# Tuning a helical minibinder against a DUF1905 protein

The starting design is an 87-residue minibinder that rests mainly its second and fourth helices against the target, a DUF1905 domain-containing protein from the Parcubacteria group.

Target sequence: MKSFEVKGKVWRYQGEGAWHFVYVPKDLSQRIKDATRNKKKVGFHFVKVKATIGKTSWNTTLFPTKDGPYLIAIKADVRHKENIAEGDAVKIDCKLL

Starting binder: SREEVIERKFRELQKIILRASGSSDYNLDNIIRSMLRNGMTADRLERALESIIASLRRRGRKFSFYGVELALIAYYAEWEDEQERNQ

Modelled complex:
Amino acid sequence: MKSFEVKGKVWRYQGEGAWHFVYVPKDLSQRIKDATRNKKKVGFHFVKVKATIGKTSWNTTLFPTKDGPYLIAIKADVRHKENIAEGDAVKIDCKLL
Amino acid sequence: SREEVIERKFRELQKIILRASGSSDYNLDNIIRSMLRNGMTADRLERALESIIASLRRRGRKFSFYGVELALIAYYAEWEDEQERNQ
């Protein structure tokens, strides 16, 4: 696995900065963990990807969570370019870096 | 060693969390270590943590390890974006 597709709903954390996230489903997150196991790993290894929504690409990180799913942040300029709002379903194409 | 430097920097950052909450959280602690390991500076992390905690207090919100973790991830994402733009 060198690339994968994330489908999910955009949600907004109600804290400072109004950041927007998408969860990577738990089963896909486990596959990513298995594919990126280069050595002894803890569940806190960051996974670097090139993400693409529509026509916009950016480099970002999949952040591990306690319950298993990775978390991916969608920065403001990507959301503006692709007209993404809280509650939208998005498809994010990711390439492992 | 590099890991000893990271742990020392982490311990200084952990003091900020301990002062604000009275305890620590395994998940948040390891996220902070990973951010340091990936090159975010201790000074930048300190400012982010202080800003997050100050915002919680201004808004009358209870300290939440999960909420602080999410906010810190957002700060890290902005830092990553800055590094990319500086290339």

Helix 2 lies against the target loop carrying Phe44 and Phe46. Helix 4 crosses the target's strands and nearby loops, meeting its aromatic Trp11, Tyr13, Trp19, Phe21 and Phe63 and its polar Asn59, Thr61 and Lys75.

Every structure and binding effect here is computed rather than measured. Each variant makes substitutions in the best binder so far, called the template, and is compared with it.

## 1. Met35→Arg + Ala71→Val

Met35 in helix 2 rests on target Phe46, while Ala71 in helix 4 grazes target Tyr13. Does this pair of substitutions hurt or help binding?

Result: It hurts predicted binding badly. No reliable pose emerges, so contacts cannot explain the loss, though a charge beside a phenylalanine ring may fit poorly.

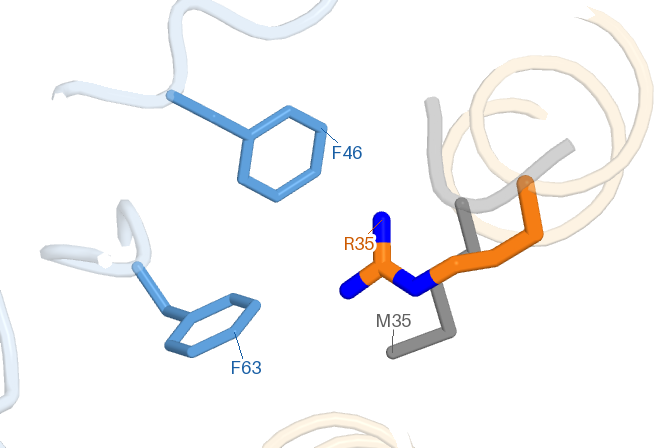
Met35→Arg near target Phe46 and Phe63, with the old side chain gray, the new one orange and target residues blue. Only one of the repeated predictions is pictured each time, with dashes for its possible hydrogen bonds; the description keeps to bonds found in a majority of the models.

## 2. Leu70→Ala + Glu84→Leu

In helix 4, Leu70 lies against target Trp11 and Tyr13, and Glu84 against target Asn59. Does this variant show enhanced affinity?

Result: No, predicted affinity is diminished. Leu84 still meets target Asn59, but Ala70 reaches only target Tyr13. Lost aromatic coverage may outweigh the new contacts that helix 2 makes.

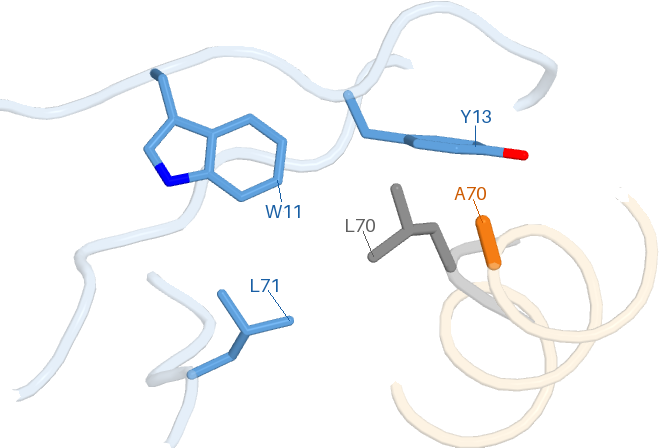
Leu70→Ala beside target Trp11, Tyr13 and Leu71.

## 3. Arg59→His + Tyr76→Phe + Ala77→Trp

Arg59 in helix 3 skims the target's Gln14–Glu16 loop. In helix 4, Tyr76 meets target Phe46 and Phe63, and Ala77 meets target Trp19. Does the variant bind more or less avidly?

Result: Far less avidly, by prediction. Trp77 spreads across target Trp19, Phe21, Phe63 and their neighbors, but binder Tyr66, Leu70 and Ile73 lose contacts. The bulky indole may displace helix 4, though its effect is not isolated.

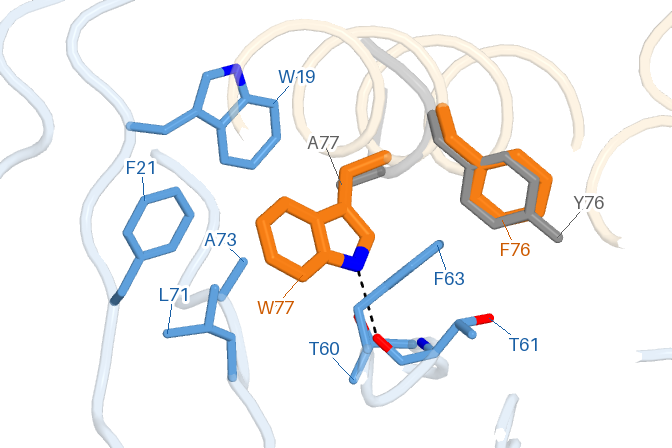
Ala77→Trp + Tyr76→Phe among target Trp19, Phe21, Thr61 and Phe63.

## 4. Ser34→Glu

Ser34 in helix 2 hydrogen-bonds to the backbone of target Phe44 and touches target Phe46. Is this a gain-of-binding variant?

Result: Yes, it gains predicted binding and becomes the template. Glu34 lies along target His45 and Phe46 and hydrogen-bonds to the latter's backbone. Its longer reach probably places the carboxylate, a good acceptor, at an available backbone NH.

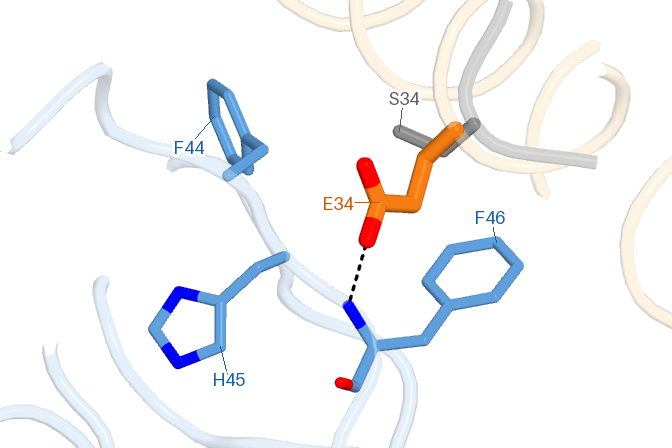
Ser34→Glu beside target Phe44, His45 and Phe46.

## 5. Ile73→Met + Ala77→Thr

Ile73 in helix 4 sits on target Phe21 and Phe63, and Ala77 on target Trp19. Gain, loss, or wash?

Result: A predicted gain, and both substitutions carry forward. Met73 keeps the aromatic contacts and adds target Leu71, while Thr77 now meets target Ala73. Flexible methionine may fill this hydrophobic patch better than branched isoleucine, but either substitution could be responsible.

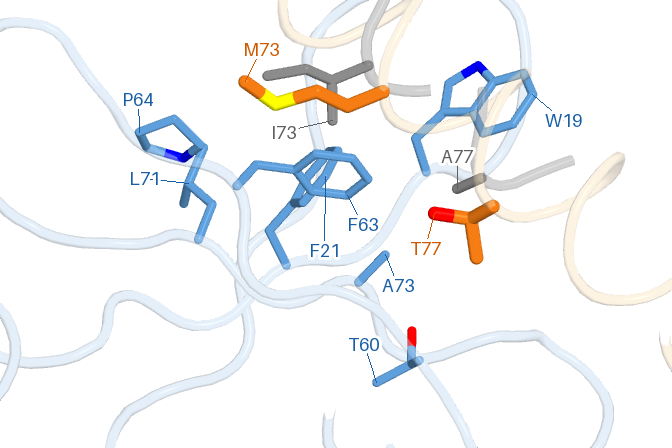
Ile73→Met + Ala77→Thr with target Trp19, Phe21, Phe63, Leu71 and Ala73.

## 6. Leu70→Thr + Glu80→Ala + Glu84→His

Leu70 touches target Trp11, Tyr13 and Phe21. Farther along helix 4, Glu80 hydrogen-bonds to target Thr61, and Glu84 to target Asn59. Do these substitutions hurt or help?

Result: They hurt modelled binding severely. Both hydrogen bonds disappear, and Thr70 misses target Trp11. The helix probably loses its hydrophobic and polar footholds together.

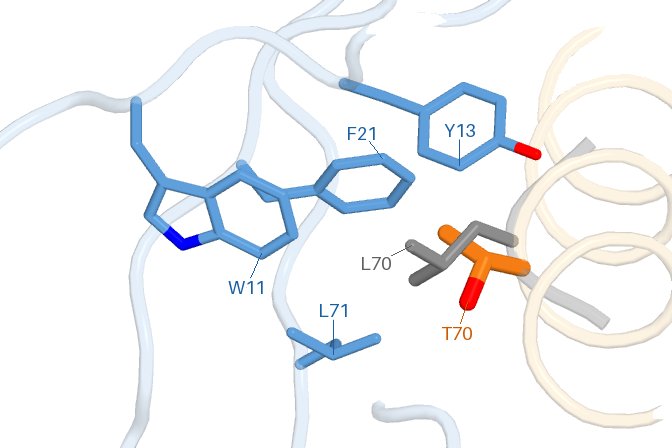
Leu70→Thr near target Trp11, Tyr13 and Phe21.

## 7. Ile31→Phe + Ala74→Gly + Tyr76→Phe

Ile31 in helix 2 contacts target Phe44, Phe46 and Pro64. In helix 4, Ala74 meets target Trp19, and Tyr76 meets target Phe46, Thr61 and Phe63. Is affinity enhanced over the template?

Result: Yes, computed affinity is enhanced, making this the new template. Phe31 trades target Pro64 for Phe63, Phe76 keeps its partners, and Gly74 only grazes target Trp19. Binder Glu80 gains a salt bridge to target Lys48, and binder Arg61 a hydrogen bond to the backbone of target Gln14. A shared cluster of phenylalanines may explain the gain, though no substitution earns credit alone.

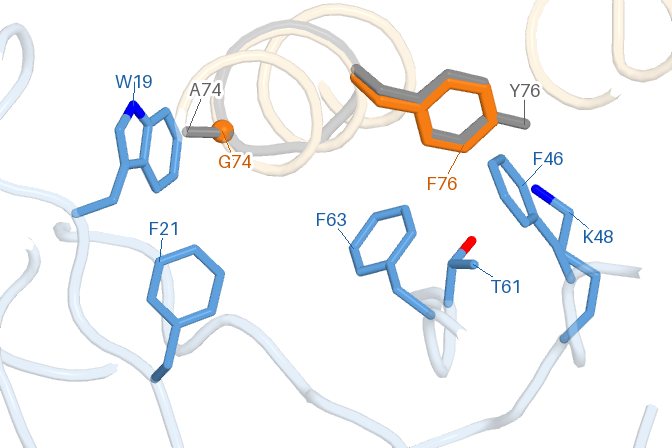
Tyr76→Phe + Ala74→Gly with target Trp19, Phe46, Thr61 and Phe63.

## 8. Glu34→Tyr

Glu34 lies along the target's Phe44–Phe46 loop and hydrogen-bonds to its backbone. Does tyrosine make binding more or less avid?

Result: Much less avid, the prediction suggests. Tyr34 touches target Phe46 and Thr61 without the backbone bond, and binder Met35 loses target Phe46. A ring seems a poor replacement for that well-placed carboxylate.

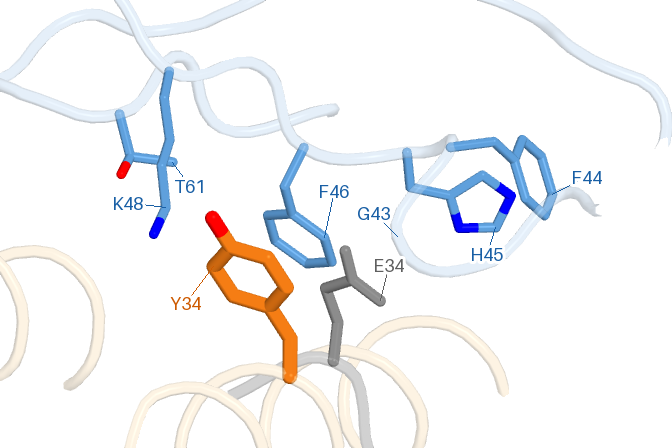
Glu34→Tyr near target Phe44, His45, Phe46 and Thr61.

## 9. Ala71→Asp

Ala71 rests against target Tyr13. Should the aspartate count as a gain of binding?

Result: No, the predicted effect is neutral, and the template stays. Asp71 hydrogen-bonds to target Trp19 and the backbone of target Glu16. The cost of stripping water from its charge may cancel those bonds.

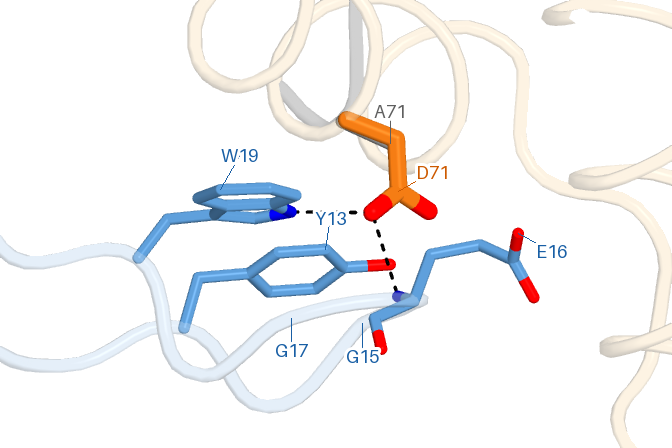
Ala71→Asp with target Tyr13, Gly15, Glu16 and Trp19.

## 10. Phe31→Trp + Ala71→Ile + Glu80→Thr

Phe31 nestles among target Phe44, Phe46 and Phe63, Ala71 touches target Tyr13, and Glu80 links target Lys48 and Thr61. Gain, loss, or wash?

Result: A large predicted loss. Trp31 and Ile71 keep their partners, and Trp31 adds a hydrogen bond to the backbone of target Pro64. Thr80 makes no lasting contact, so losing glutamate's salt bridge and hydrogen bond is a plausible cause.

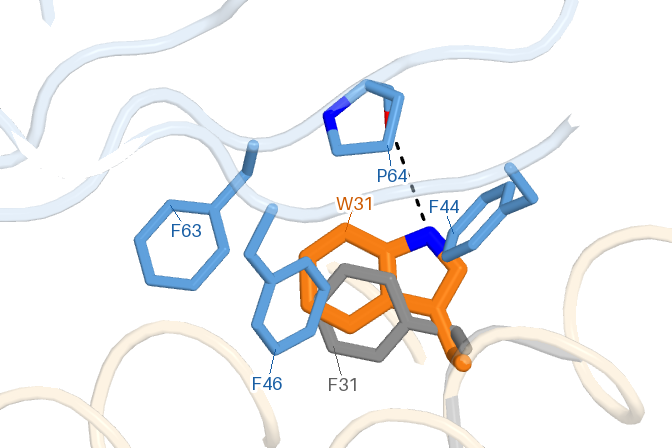
Phe31→Trp among target Phe44, Phe46, Phe63 and Pro64.

## 11. Glu78→Gln

Glu78 in helix 4 leans on target Trp19. Does removing its charge hurt or help?

Result: Neither, by prediction, so Glu78 stays. Gln78 makes the same contact, which suggests that charge matters little here.

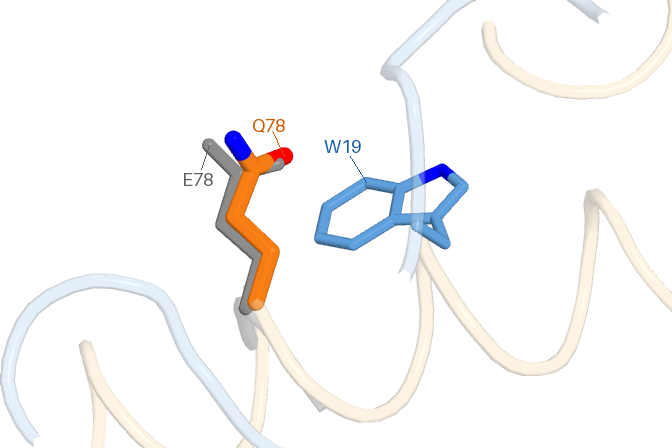
Glu78→Gln beside target Trp19.

## 12. Ala71→Asp + Tyr75→Lys

Ala71 touches target Tyr13, and Tyr75, a helical turn away, brushes target Trp19. Does this pair enhance affinity?

Result: No, predicted affinity is sharply diminished. Lys75 forms a salt bridge with target Glu16, but Asp71 sits near that same negative charge, and binder Arg61 and Tyr66 lose their hydrogen bonds. Since Asp71 alone is neutral, Lys75 or the combination is the likely cause.

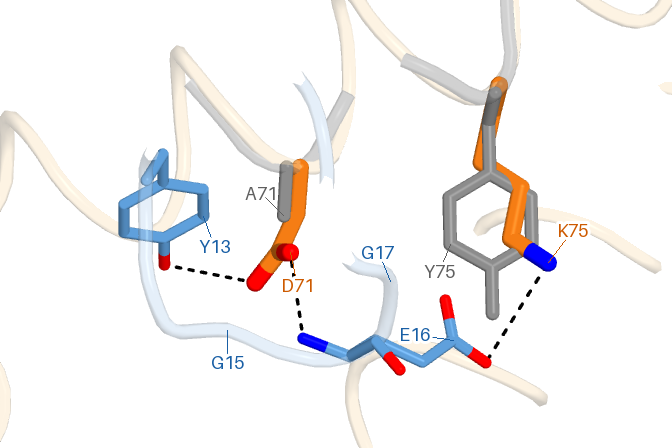
Ala71→Asp + Tyr75→Lys near target Tyr13 and Glu16.

## 13. Arg59→Tyr + Tyr75→Gln + Glu80→Ile

Arg59 meets target Gly15, Tyr75 skims target Trp19, and Glu80 holds target Lys48 and Thr61. Does the variant bind more or less avidly?

Result: Far less avidly, as modelled. There is no dependable pose to explain why, although isoleucine cannot make Glu80's polar interactions.

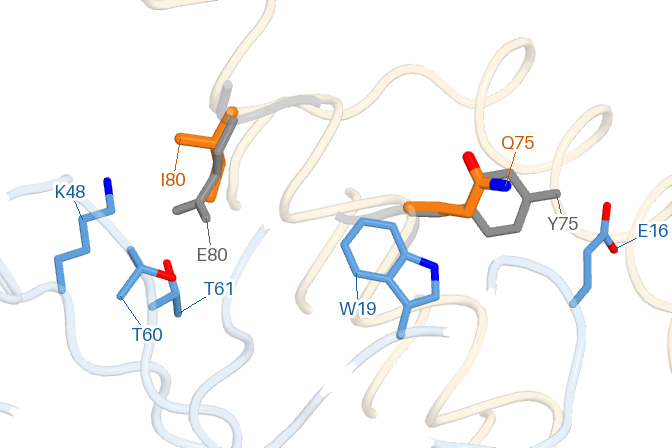
Glu80→Ile + Tyr75→Gln with target Glu16, Trp19, Lys48 and Thr61.

## 14. Ser55→Tyr

Ser55 in helix 3 touches target Glu16. Is this a gain-of-binding substitution?

Result: No, predicted binding is about the same, and Ser55 stays. Tyr55 also reaches target Gly15, but binder Arg59 loses that contact, so the exchange may simply be even.

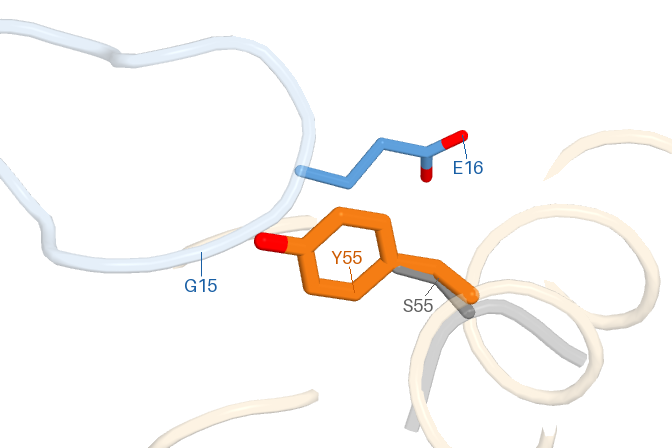
Ser55→Tyr beside target Gly15 and Glu16.

## 15. Glu78→Tyr

Glu78 lies against target Trp19. Is an aromatic ring here a gain, a loss, or a wash?

Result: A predicted wash, leaving the template unchanged. Tyr78 meets the same tryptophan and finds no new partner. Like the glutamine variant, this suggests a tolerant position.

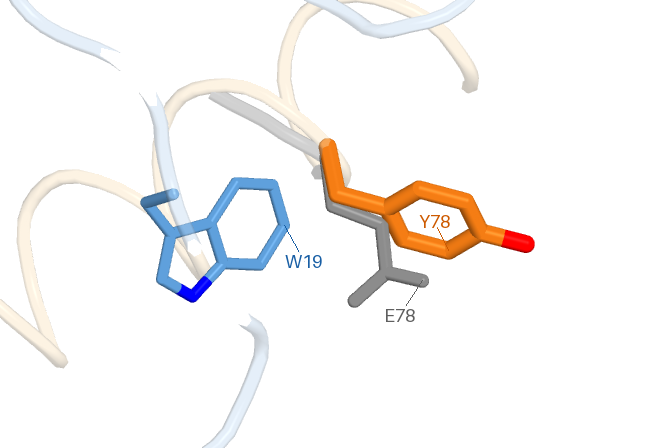
Glu78→Tyr next to target Trp19.

## 16. Phe31→Met + Ile52→Asn + Thr77→Phe

Phe31 contacts target Phe44, Phe46 and Phe63, and Thr77 contacts target Ala73. Ile52 in helix 3 has no consistent target partner. Do the substitutions hurt or help?

Result: They hurt predicted binding. Asn52 hydrogen-bonds to target Tyr13 and Phe77 adds target Lys75, but Met31 misses target Phe63. A thinner aromatic cluster or excess bulk at binder position 77 could be responsible.

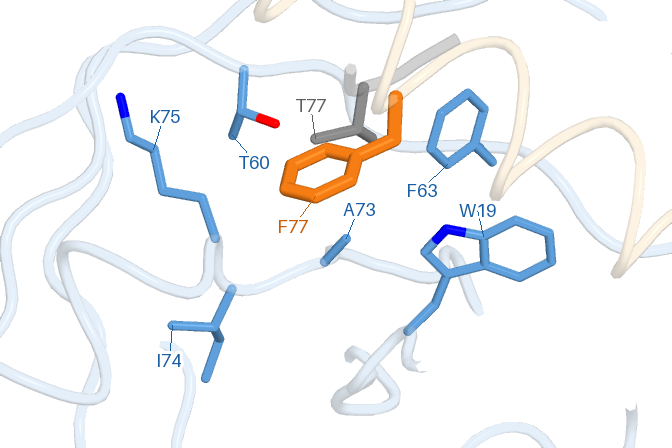
Thr77→Phe near target Trp19, Ala73 and Lys75.

## 17. Asn27→Arg + Met35→Leu

In helix 2, Asn27 touches target Lys66, and Met35 touches target Phe46. Is affinity enhanced?

Result: No, computed affinity is comparable, and neither substitution is kept. Leu35 retains its partner, while Arg27 adds target Phe44 and Thr65 and a hydrogen bond to the backbone of target Pro64. Binder Glu34 loses its own backbone bond, perhaps offsetting these additions.

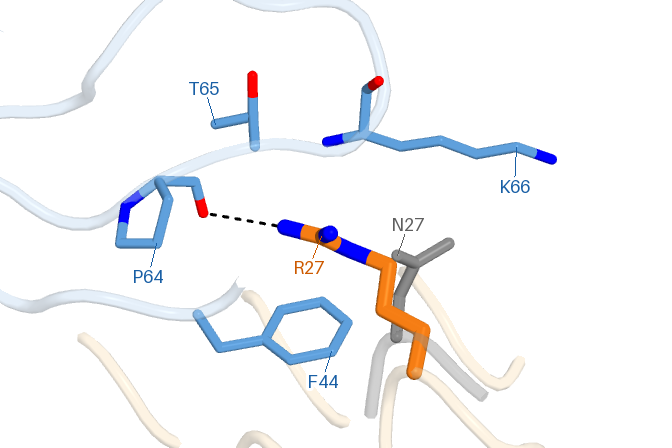
Asn27→Arg with target Phe44, Pro64, Thr65 and Lys66.

## 18. Asn27→Tyr + Glu34→Trp

Asn27 meets target Lys66, and Glu34 hydrogen-bonds to the backbone of target Phe46. Does the variant bind more or less avidly?

Result: Less avidly, according to the prediction. Tyr27 adds target Phe44 and Thr65, but Trp34 lacks the backbone bond, and binder Met35 loses target Phe46. The resemblance to Glu34→Tyr points toward binder position 34.

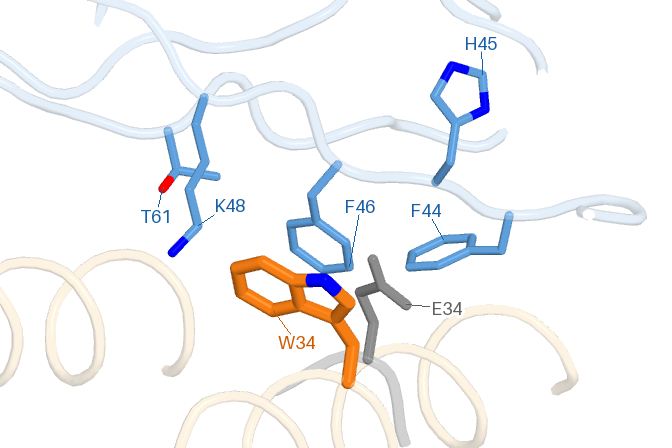
Glu34→Trp near target Phe44, His45, Phe46 and Thr61.

## 19. Leu70→Gln + Phe76→Arg

Leu70 covers target Trp11 and Tyr13, while Phe76 meets target Phe46, Thr61 and Phe63. Is this a gain-of-binding variant?

Result: No, it loses predicted binding. Both new side chains still meet the aromatic rings, but Arg76 approaches the like charge of target Lys48, and binder Glu34 loses its backbone bond. Repulsion and polar groups on hydrophobic surfaces may both contribute.

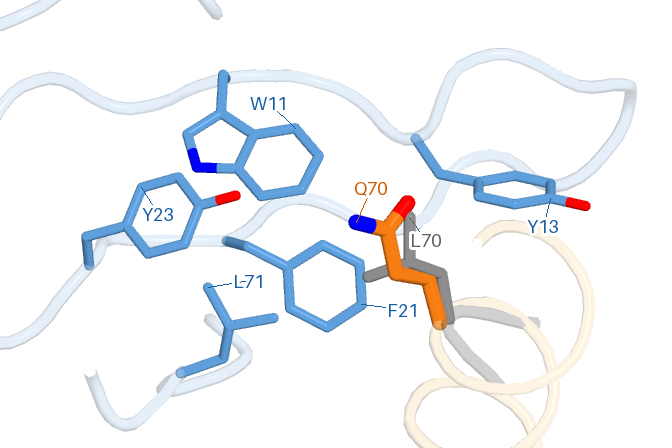
Leu70→Gln among target Trp11, Tyr13, Phe21 and Tyr23.

## The final design

The best design is variant 7, which carries Ile31→Phe + Ser34→Glu + Ile73→Met + Ala74→Gly + Tyr76→Phe + Ala77→Thr. It is predicted to bind far better than the starting design, with a confidently modelled interface.

Final binder: SREEVIERKFRELQKIILRASGSSDYNLDNFIREMLRNGMTADRLERALESIIASLRRRGRKFSFYGVELALMGYFTEWEDEQERNQ

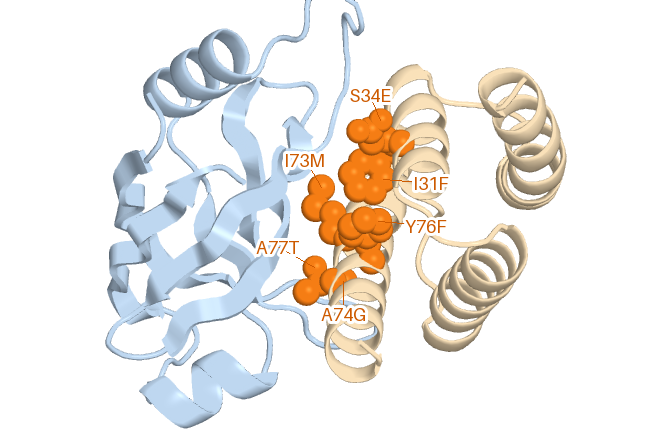
The final complex, with the target pale blue, the binder pale orange and side chains that differ from the start as orange spheres.

## What this target wants

The predictions favor hydrophobic side chains over the target's aromatic surface. Binder Phe31 and Phe76 meet target Phe46 and Phe63, binder Met73 spans target Phe21, Phe63 and Leu71, and binder Leu70 covers target Trp11 and Tyr13. These preferences are inferred from combined substitutions.

They also favor glutamates as polar anchors. Binder Glu34, bonded to the backbone of target Phe46, has the most direct support. Binder Glu80 engages target Lys48 and Thr61, and every variant replacing it fares far worse, though always alongside other changes.

Binder positions 55 and 78 appear tolerant, and extra contacts alone do not ensure better predicted binding. The predictions argue against large rings at binder positions 34 and 77, small or polar residues at 70, and pairing Asp71 with Lys75. More tentatively, they disfavor positive charge at binder positions 35 and 76, beside target Phe46.